Fitting a minibinder to a sheet ringed with positive charge

The site on this DUF1801 domain-containing protein, from a Gemmatimonadota bacterium, poses a mixed chemical problem. Its strands expose aromatic and aliphatic side chains, while lysines, arginines and glycine-rich loops lie around them. A binder has to cover the greasy part and still offer partners to any polar groups it takes out of water.

The target sequence is: MYGSPPKTFDELIAPFDPETRETAEWLRTLILESFPHLEEGIYGGVKLANALYSVDSPNSVVLGIQPTEGLVKLFIHDPEHLGRSSFKLEGRGKHMRHIKFTAPPDERRDELVELMRIPVERRS

The starting binder, 67 residues long, is: MIKMTAEELKEEFKKLFKGFDGKIDNDFGYAVVVSVLKDNGYTNIPDDEEDYTNEEILELADKYLDQ

The predicted pose of the binder on its target:
Amino acid sequence: MYGSPPKTFDELIAPFDPETRETAEWLRTLILESFPHLEEGIYGGVKLANALYSVDSPNSVVLGIQPTEGLVKLFIHDPEHLGRSSFKLEGRGKHMRHIKFTAPPDERRDELVELMRIPVERRS
Amino acid sequence: MIKMTAEELKEEFKKLFKGFDGKIDNDFGYAVVVSVLKDNGYTNIPDDEEDYTNEEILELADKYLDQ
Repeated sequence: MYGSPPKTFDELIAPFDPETRETAEWLRTLILESFPHLEEGIYGGVKLANALYSVDSPNSVVLGIQPTEGLVKLFIHDPEHLGRSSFKLEGRGKHMRHIKFTAPPDERRDELVELMRIPVERRS
Repeated sequence: MIKMTAEELKEEFKKLFKGFDGKIDNDFGYAVVVSVLKDNGYTNIPDDEEDYTNEEILELADKYLDQ
């Protein structure tokens, strides 16, 4: 069975369950409302694709949204400068890590915005 | 959890790079490739590899997929 690589955010999330789609949409809305200067692009193939948020093209990625089966990964640049956080940063990259969400973190909205603001401002 | 065969992963990683005019942001590329490899059960991935070119990231992925 074959599909086409997603070209829009709606196409990116369409294959996933409702809770995953809701979480991804929540994160996207938060990013775009909080940091309207970032450029959104959809990159990847049929089974592995991401929404990337960059300052001046895909070469300056500060945030990324990757829907997966059962959760959404939020990739965040510059973990060295994030300081202490109650969010669990995962991954092995020196310069980019990710946070896993199984649901919109409504109660922690402001805390998440301030975390993301750090790399966004450093690369803007 | 997404489960893909090694051959599917190789193909998806190549497609990931196409959105950057043949180049991927190195920090993002490494983080995504390593994260997806771990999701698919590849756990012997070294830390602290942040200076890879796009080609080196793909070669690293092929190394672990061919185990």

All the structures here are computed, and so is every verdict on whether a change strengthens, weakens or maintains binding; nothing was measured.

The binder's first helix runs along the target loop from G44 to L48, and its second lies across the sheet near target F75. Each design makes several substitutions in the working design, the best one so far, which is initially the starting binder. Substitutions always refer to the binder.

Design 1 makes K15E, D39N and E50D, and is predicted to bind far worse, with no reliable bound structure. Binder K15 had rested against target G45, D39 had formed a salt bridge with target K73, and E50 had only grazed target K94. Asparagine keeps aspartate's shape without its charge, so the missing salt bridge is a reasonable suspect, though the edits cannot be separated.

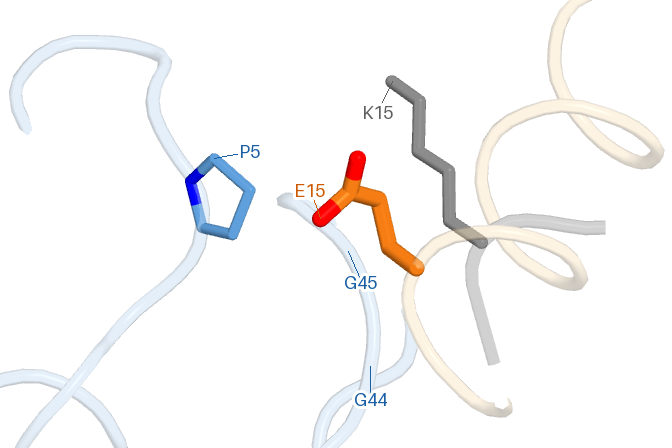
K15E beside target P5, G44 and G45, with the old side chain in gray, the new one in orange and target residues in blue. Throughout, dashed lines are the polar contacts of just the one model drawn; the text follows the consensus of the predictions, so the two can differ.

Design 2, with D27K, D39Y and E50K, scores below the starting binder. In the second helix, D27 had hydrogen-bonded to target H77, whereas lysine keeps only the packing against target H95. Tyrosine at 39 gives up the bridge to target K73, and lysine at 50 finds no lasting partner. Removing acids beside a basic surface probably costs more than new contacts from binder M1 repay.

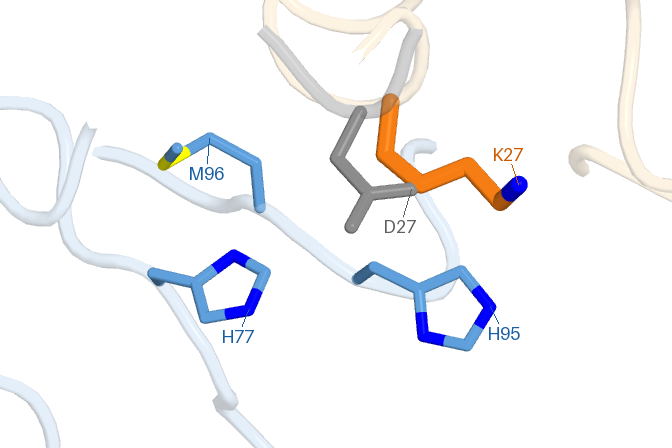
D27K with target H77, H95 and M96.

E8Y, S35G and D47S, in design 3, are predicted to destabilize the complex severely, leaving its arrangement uncertain. Each removes a polar link: binder E8 paired with target K47, binder S35 hydrogen-bonded to target K73, and binder D47 paired with target R92. Glycine may also loosen the second helix.

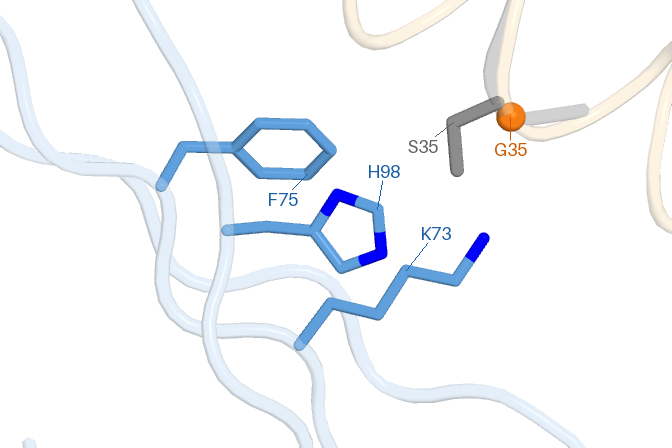
S35G laid onto the earlier design's pose, near target K73, F75 and H98.

Design 4 combines E11K, G19S and I24V, and is predicted to bind better. Glycine 19, in the first helix, hardly reached target Y43; serine packs against that ring and hydrogen-bonds to the backbone of target G44. In the following loop, valine settles on target Y43 and L52, where isoleucine had no steady contact. Position 11 stays off the interface. The closer fit around Y43 plausibly explains the gain, and all three substitutions enter the working design.

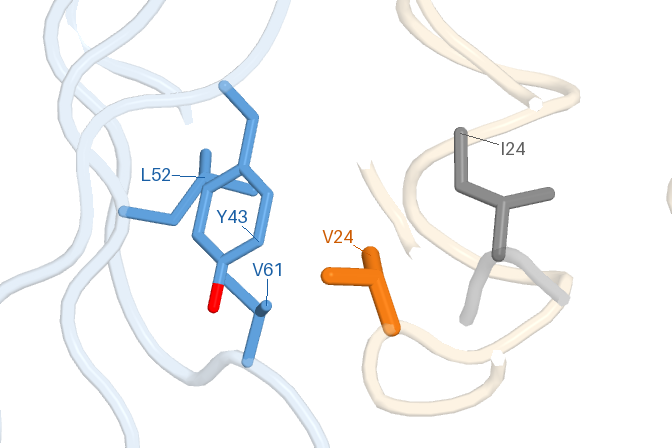
I24V with target Y43, L52 and V61.

With K23P, F28W and S35T, design 5 scores far below the working design and yields no dependable complex. Binder F28 had sat centrally on target N50, L52, F75 and M96, where tryptophan may be too large. Threonine keeps a hydroxyl at 35 but adds a branch beside target F75, while proline restricts a loop position that only brushed the target.

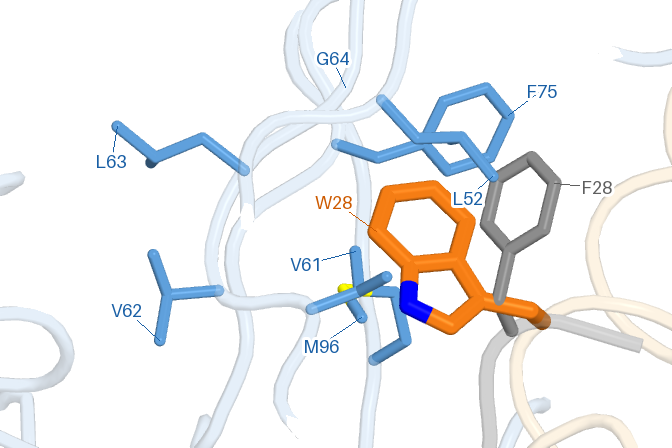
F28W among target L52, V61, G64, F75 and M96.

Design 6 brings M1I, L16P and F28I, and is predicted to bind much worse, without a trustworthy pose. Binder M1 had made a backbone hydrogen bond with target E69, and L16 had covered target Y43, G44 and L48. Proline at 16 is likely to distort the first helix. Isoleucine at 28 remains greasy but lacks the flat ring that spanned the sheet.

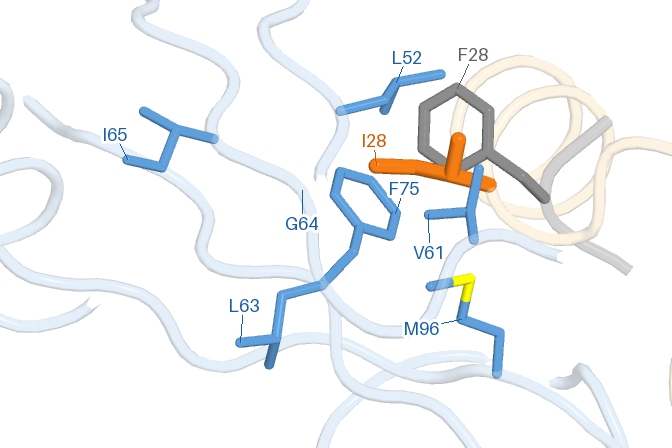
F28I superimposed on the earlier design's pose, near target L52, V61, F75 and M96.

The substitutions in design 7 are E12Y, K23E and V36A, and they are predicted to destabilize the complex greatly; no clear binding mode emerges. Binder E12 had hydrogen-bonded to the backbone of target K47 and L48. A carboxylate is well suited to exposed backbone NH groups, and tyrosine cannot reproduce that geometry. Alanine also shortens the side chain that touched target L48, while position 23 was peripheral.

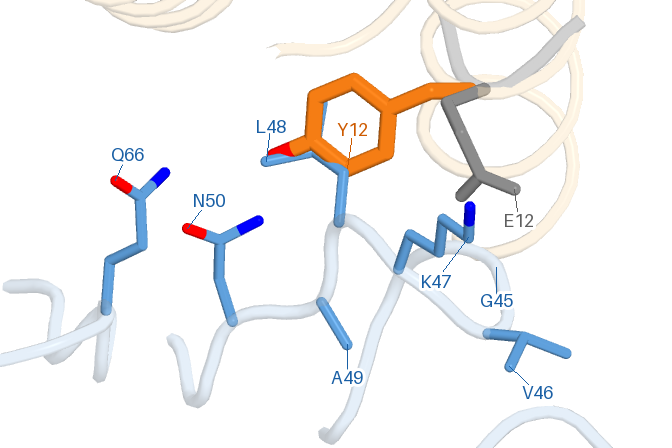
E12Y laid onto the earlier design's pose, beside the target segment from G45 to N50.

Design 8 carries I2F, E12K and V36I, and scores far below the working design, with its placement unresolved. Lysine at 12 cannot accept the target loop's hydrogen bonds, and it puts a positive charge beside target K47. The other edits enlarge binder I2, which scarcely met the target, and V36, which was already against target L48.

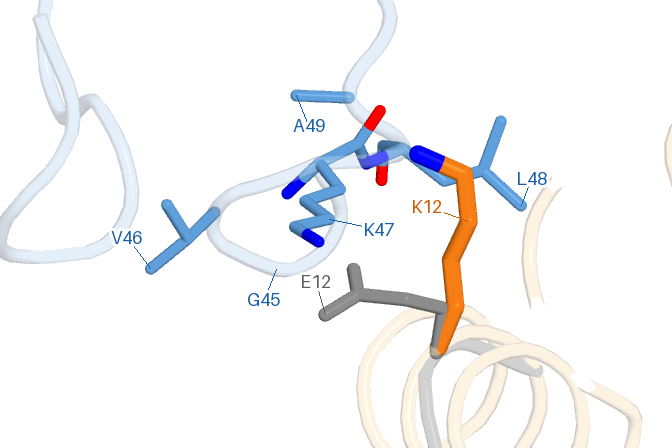
E12K superimposed on the earlier design's pose, beside target G45 through A49.

F20V, D27E and A31I make up design 9, which is predicted to bind far worse and has no convincing docked structure. Binder A31 had fitted against target F75 and M96, so isoleucine may prop the helix away from the sheet. Glutamate keeps the charge at 27 but may overshoot target H77, and valine removes the ring that lay on target Y43.

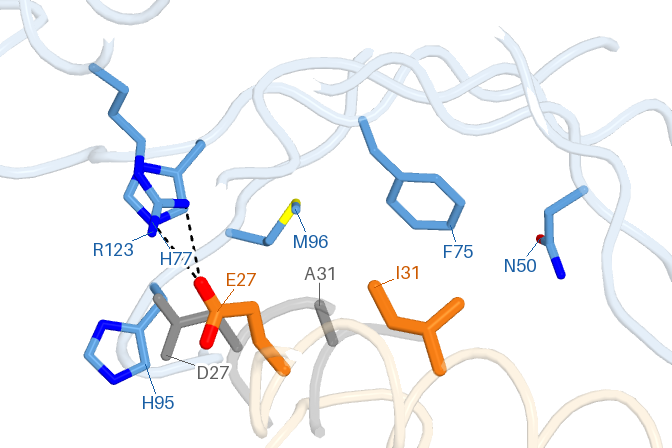
D27E and A31I with target F75, H77, H95, M96 and R123.

Design 10 introduces I2L, K15A and N44P, and scores above the working design. Proline 44, in the loop after the second helix, packs against target R92, where asparagine made no lasting contact, and it may also stiffen that loop. Alanine 15 only skims target G45, so the lysine's packing there seems dispensable. Leucine 2 has no steady partner, though binder M1 now packs on target E69. No edit can be credited alone, and all three are carried forward.

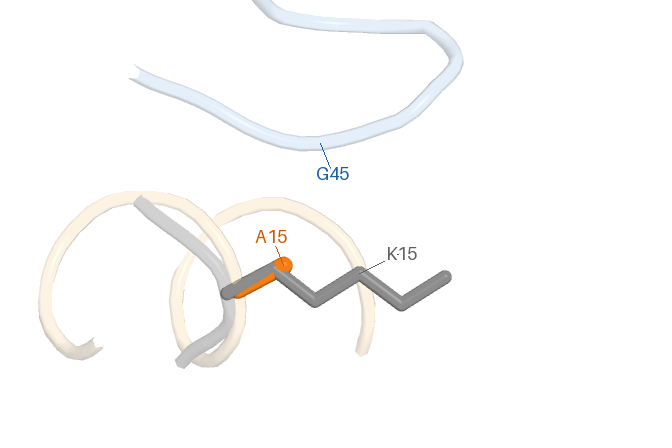
K15A next to target G45.

Design 11, with D21G, V32N and D47E, is predicted to destabilize the complex. Binder V32 had packed on target F75; asparagine hydrogen-bonds to target N50 and Q66 instead, and binder S35 also loses touch with F75. Glutamate at 47 still meets target R92, but without the salt bridge, while position 21 stays clear of the target. New hydrogen bonds may do little more than replace those lost to water.

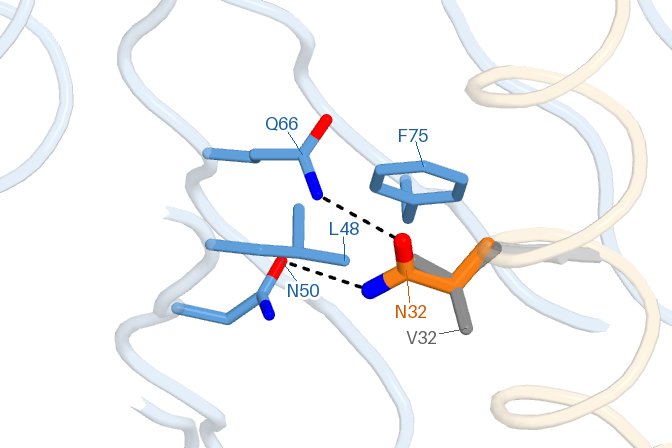
V32N among target L48, N50, Q66 and F75.

Design 12 makes E12K, V24T and D51N, and is predicted to bind much worse, with no credible pose. Binder E12 had been holding the backbone of target V46, K47 and L48. Threonine matches valine's shape at 24 but offers a hydroxyl to target Y43 and L52, and D51 only grazed target H95. Seeing E12K fare badly with different companions strengthens the case against it.

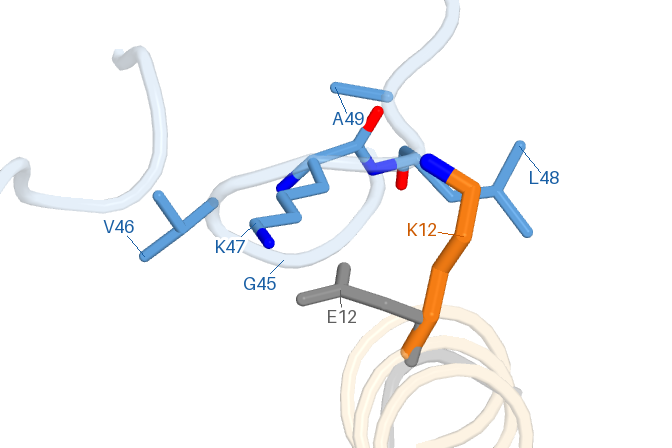
E12K laid onto the earlier design's pose, alongside target V46, K47 and L48.

S19D, K23R and D51E put design 13 far below the working design in score. Aspartate at 19 still touches target Y43 but loses the hydrogen bond to target G44, perhaps because it cannot donate one as serine can. Binder L16 and V24 also come off Y43. Arginine 23 remains marginal, and a new hydrogen bond from glutamate 51 to target H95 apparently does not compensate.

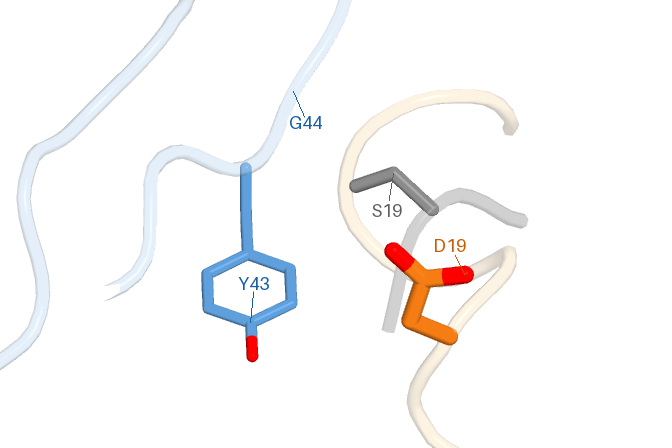
S19D beside target Y43 and G44.

Design 14 trims side chains with Y30F, A31G and D51S, and is predicted to bind worse. Without its hydroxyl, residue 30 no longer rests on target G93. Glycine at 31 loses target M96 and barely reaches F75, and serine 51 makes no regular contact. Taken with A31I, this suggests a space sized for a methyl group, although binder L16 also slips from target Y43 and G44.

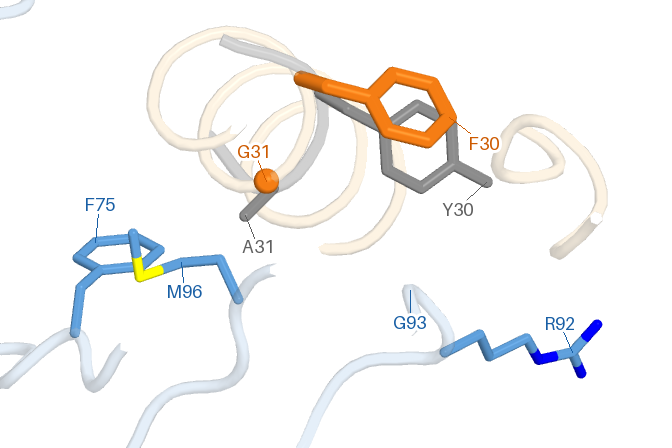
A31G and Y30F with target F75, R92, G93 and M96.

In design 15, M1F, V32T and S35Y are predicted to destabilize the complex substantially. Tyrosine at 35 reaches toward target G91 and H98, abandoning serine's hydrogen bond to target K73 and its packing on F75. Threonine 32 shifts from target F75 to L48, while residue 1 stays on target E69. Binder Y30 and V34 lose target G93 and R92, suggesting that the bulky ring disturbs the seating of the second helix.

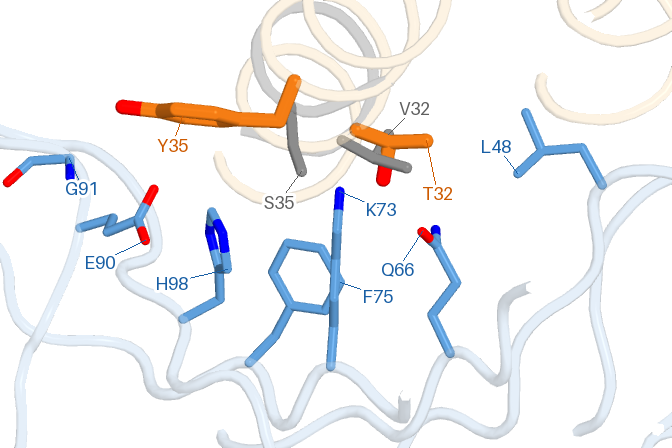
S35Y and V32T with target L48, K73, F75, G91 and H98.

Design 16 has L16F, F20L and P44V, and scores far below the working design. Phenylalanine at 16 keeps target G44 but loses Y43 and L48. Leucine 20 still touches target Y43, yet binder V24 leaves that patch and D25 loses its salt bridge to target R123. Valine 44 gives up proline's contact with target R92. All three replacements are hydrophobic, so shape is the likelier problem.

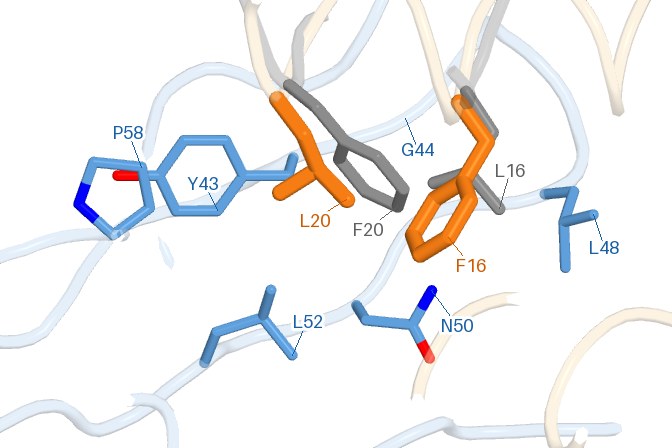
L16F and F20L near target Y43, G44, L48 and L52.

With F20Y, V36A and P44N, design 17 is predicted to bind worse. Tyrosine 20 keeps target Y43 and adds L52, and alanine 36 still reaches target L48. Returning to asparagine at 44 removes the packing on target R92, however. Binder L16 also loses target Y43 and G44, and D27 stops packing on target H77, so the cost may be spread across the interface.

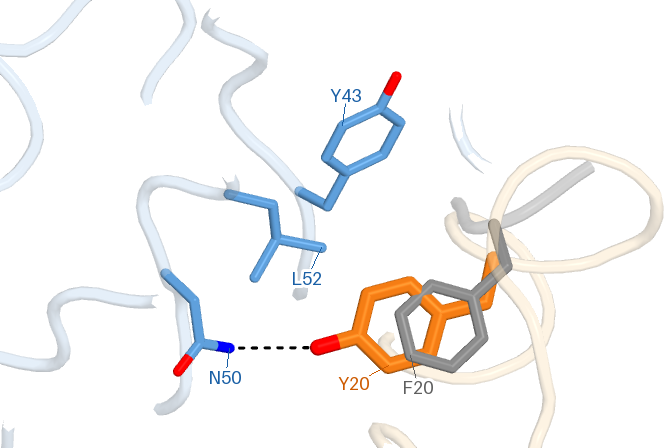
F20Y with target Y43, N50 and L52.

Design 18 combines E8Q, V24L and D27S, and scores far below the working design. Glutamine at 8 reduces the salt bridge with target K47 to a glancing touch. Serine at 27 keeps target H95 but loses both the hydrogen bond to target H77 and a salt bridge to target R123. Leucine 24, like the original isoleucine, fails to settle on target Y43 and L52. Lost charge pairing and poorer fit probably both contribute.

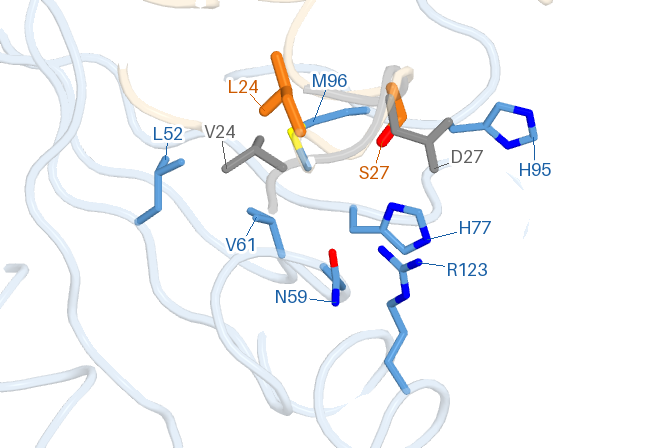
D27S and V24L with target L52, V61, H77, H95 and R123.

The best design overall is design 10, which carries I2L, E11K, K15A, G19S, I24V and N44P. It is predicted to bind far better than the starting binder, and its interface is modelled with confidence.

Its sequence is: MLKMTAEELKKEFKALFKSFDGKVDNDFGYAVVVSVLKDNGYTPIPDDEEDYTNEEILELADKYLDQ

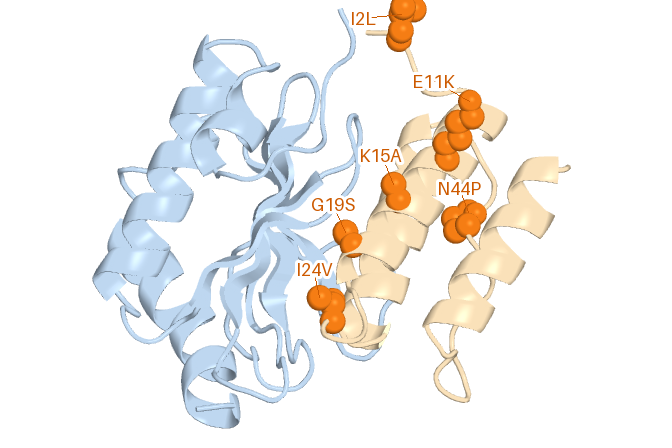
The whole final complex, with the target in pale blue, the binder in pale orange and side chains that differ from the start as orange spheres.

For this target, the predictions favor a closely fitted hydrophobic center, though each position was only tested alongside other edits. On the second helix, that means phenylalanine at 28, alanine at 31 and valine at 32 over target F75 and its neighbors, with a small serine at 35 reaching target K73. Around target Y43, they favor binder L16, F20 and a compact V24, plus S19 to hydrogen-bond to the target's G44 backbone.

At the rim, the predictions favor acids. Binder E12 grips the backbone of the target's V46 to L48 loop, binder E8 pairs with target K47, binder D25 and D27 with target R123, and binder D39 with target K73 and K100. Target R92 takes a salt bridge from binder D47 and packing from P44.

The changes to avoid, by these predictions, are neutralizing or reversing those acids, resizing the central side chains, making positions 24 or 32 polar, and putting proline or glycine into the contacting helices. An added contact is a poor guide on its own, since several designs gain one and still score lower.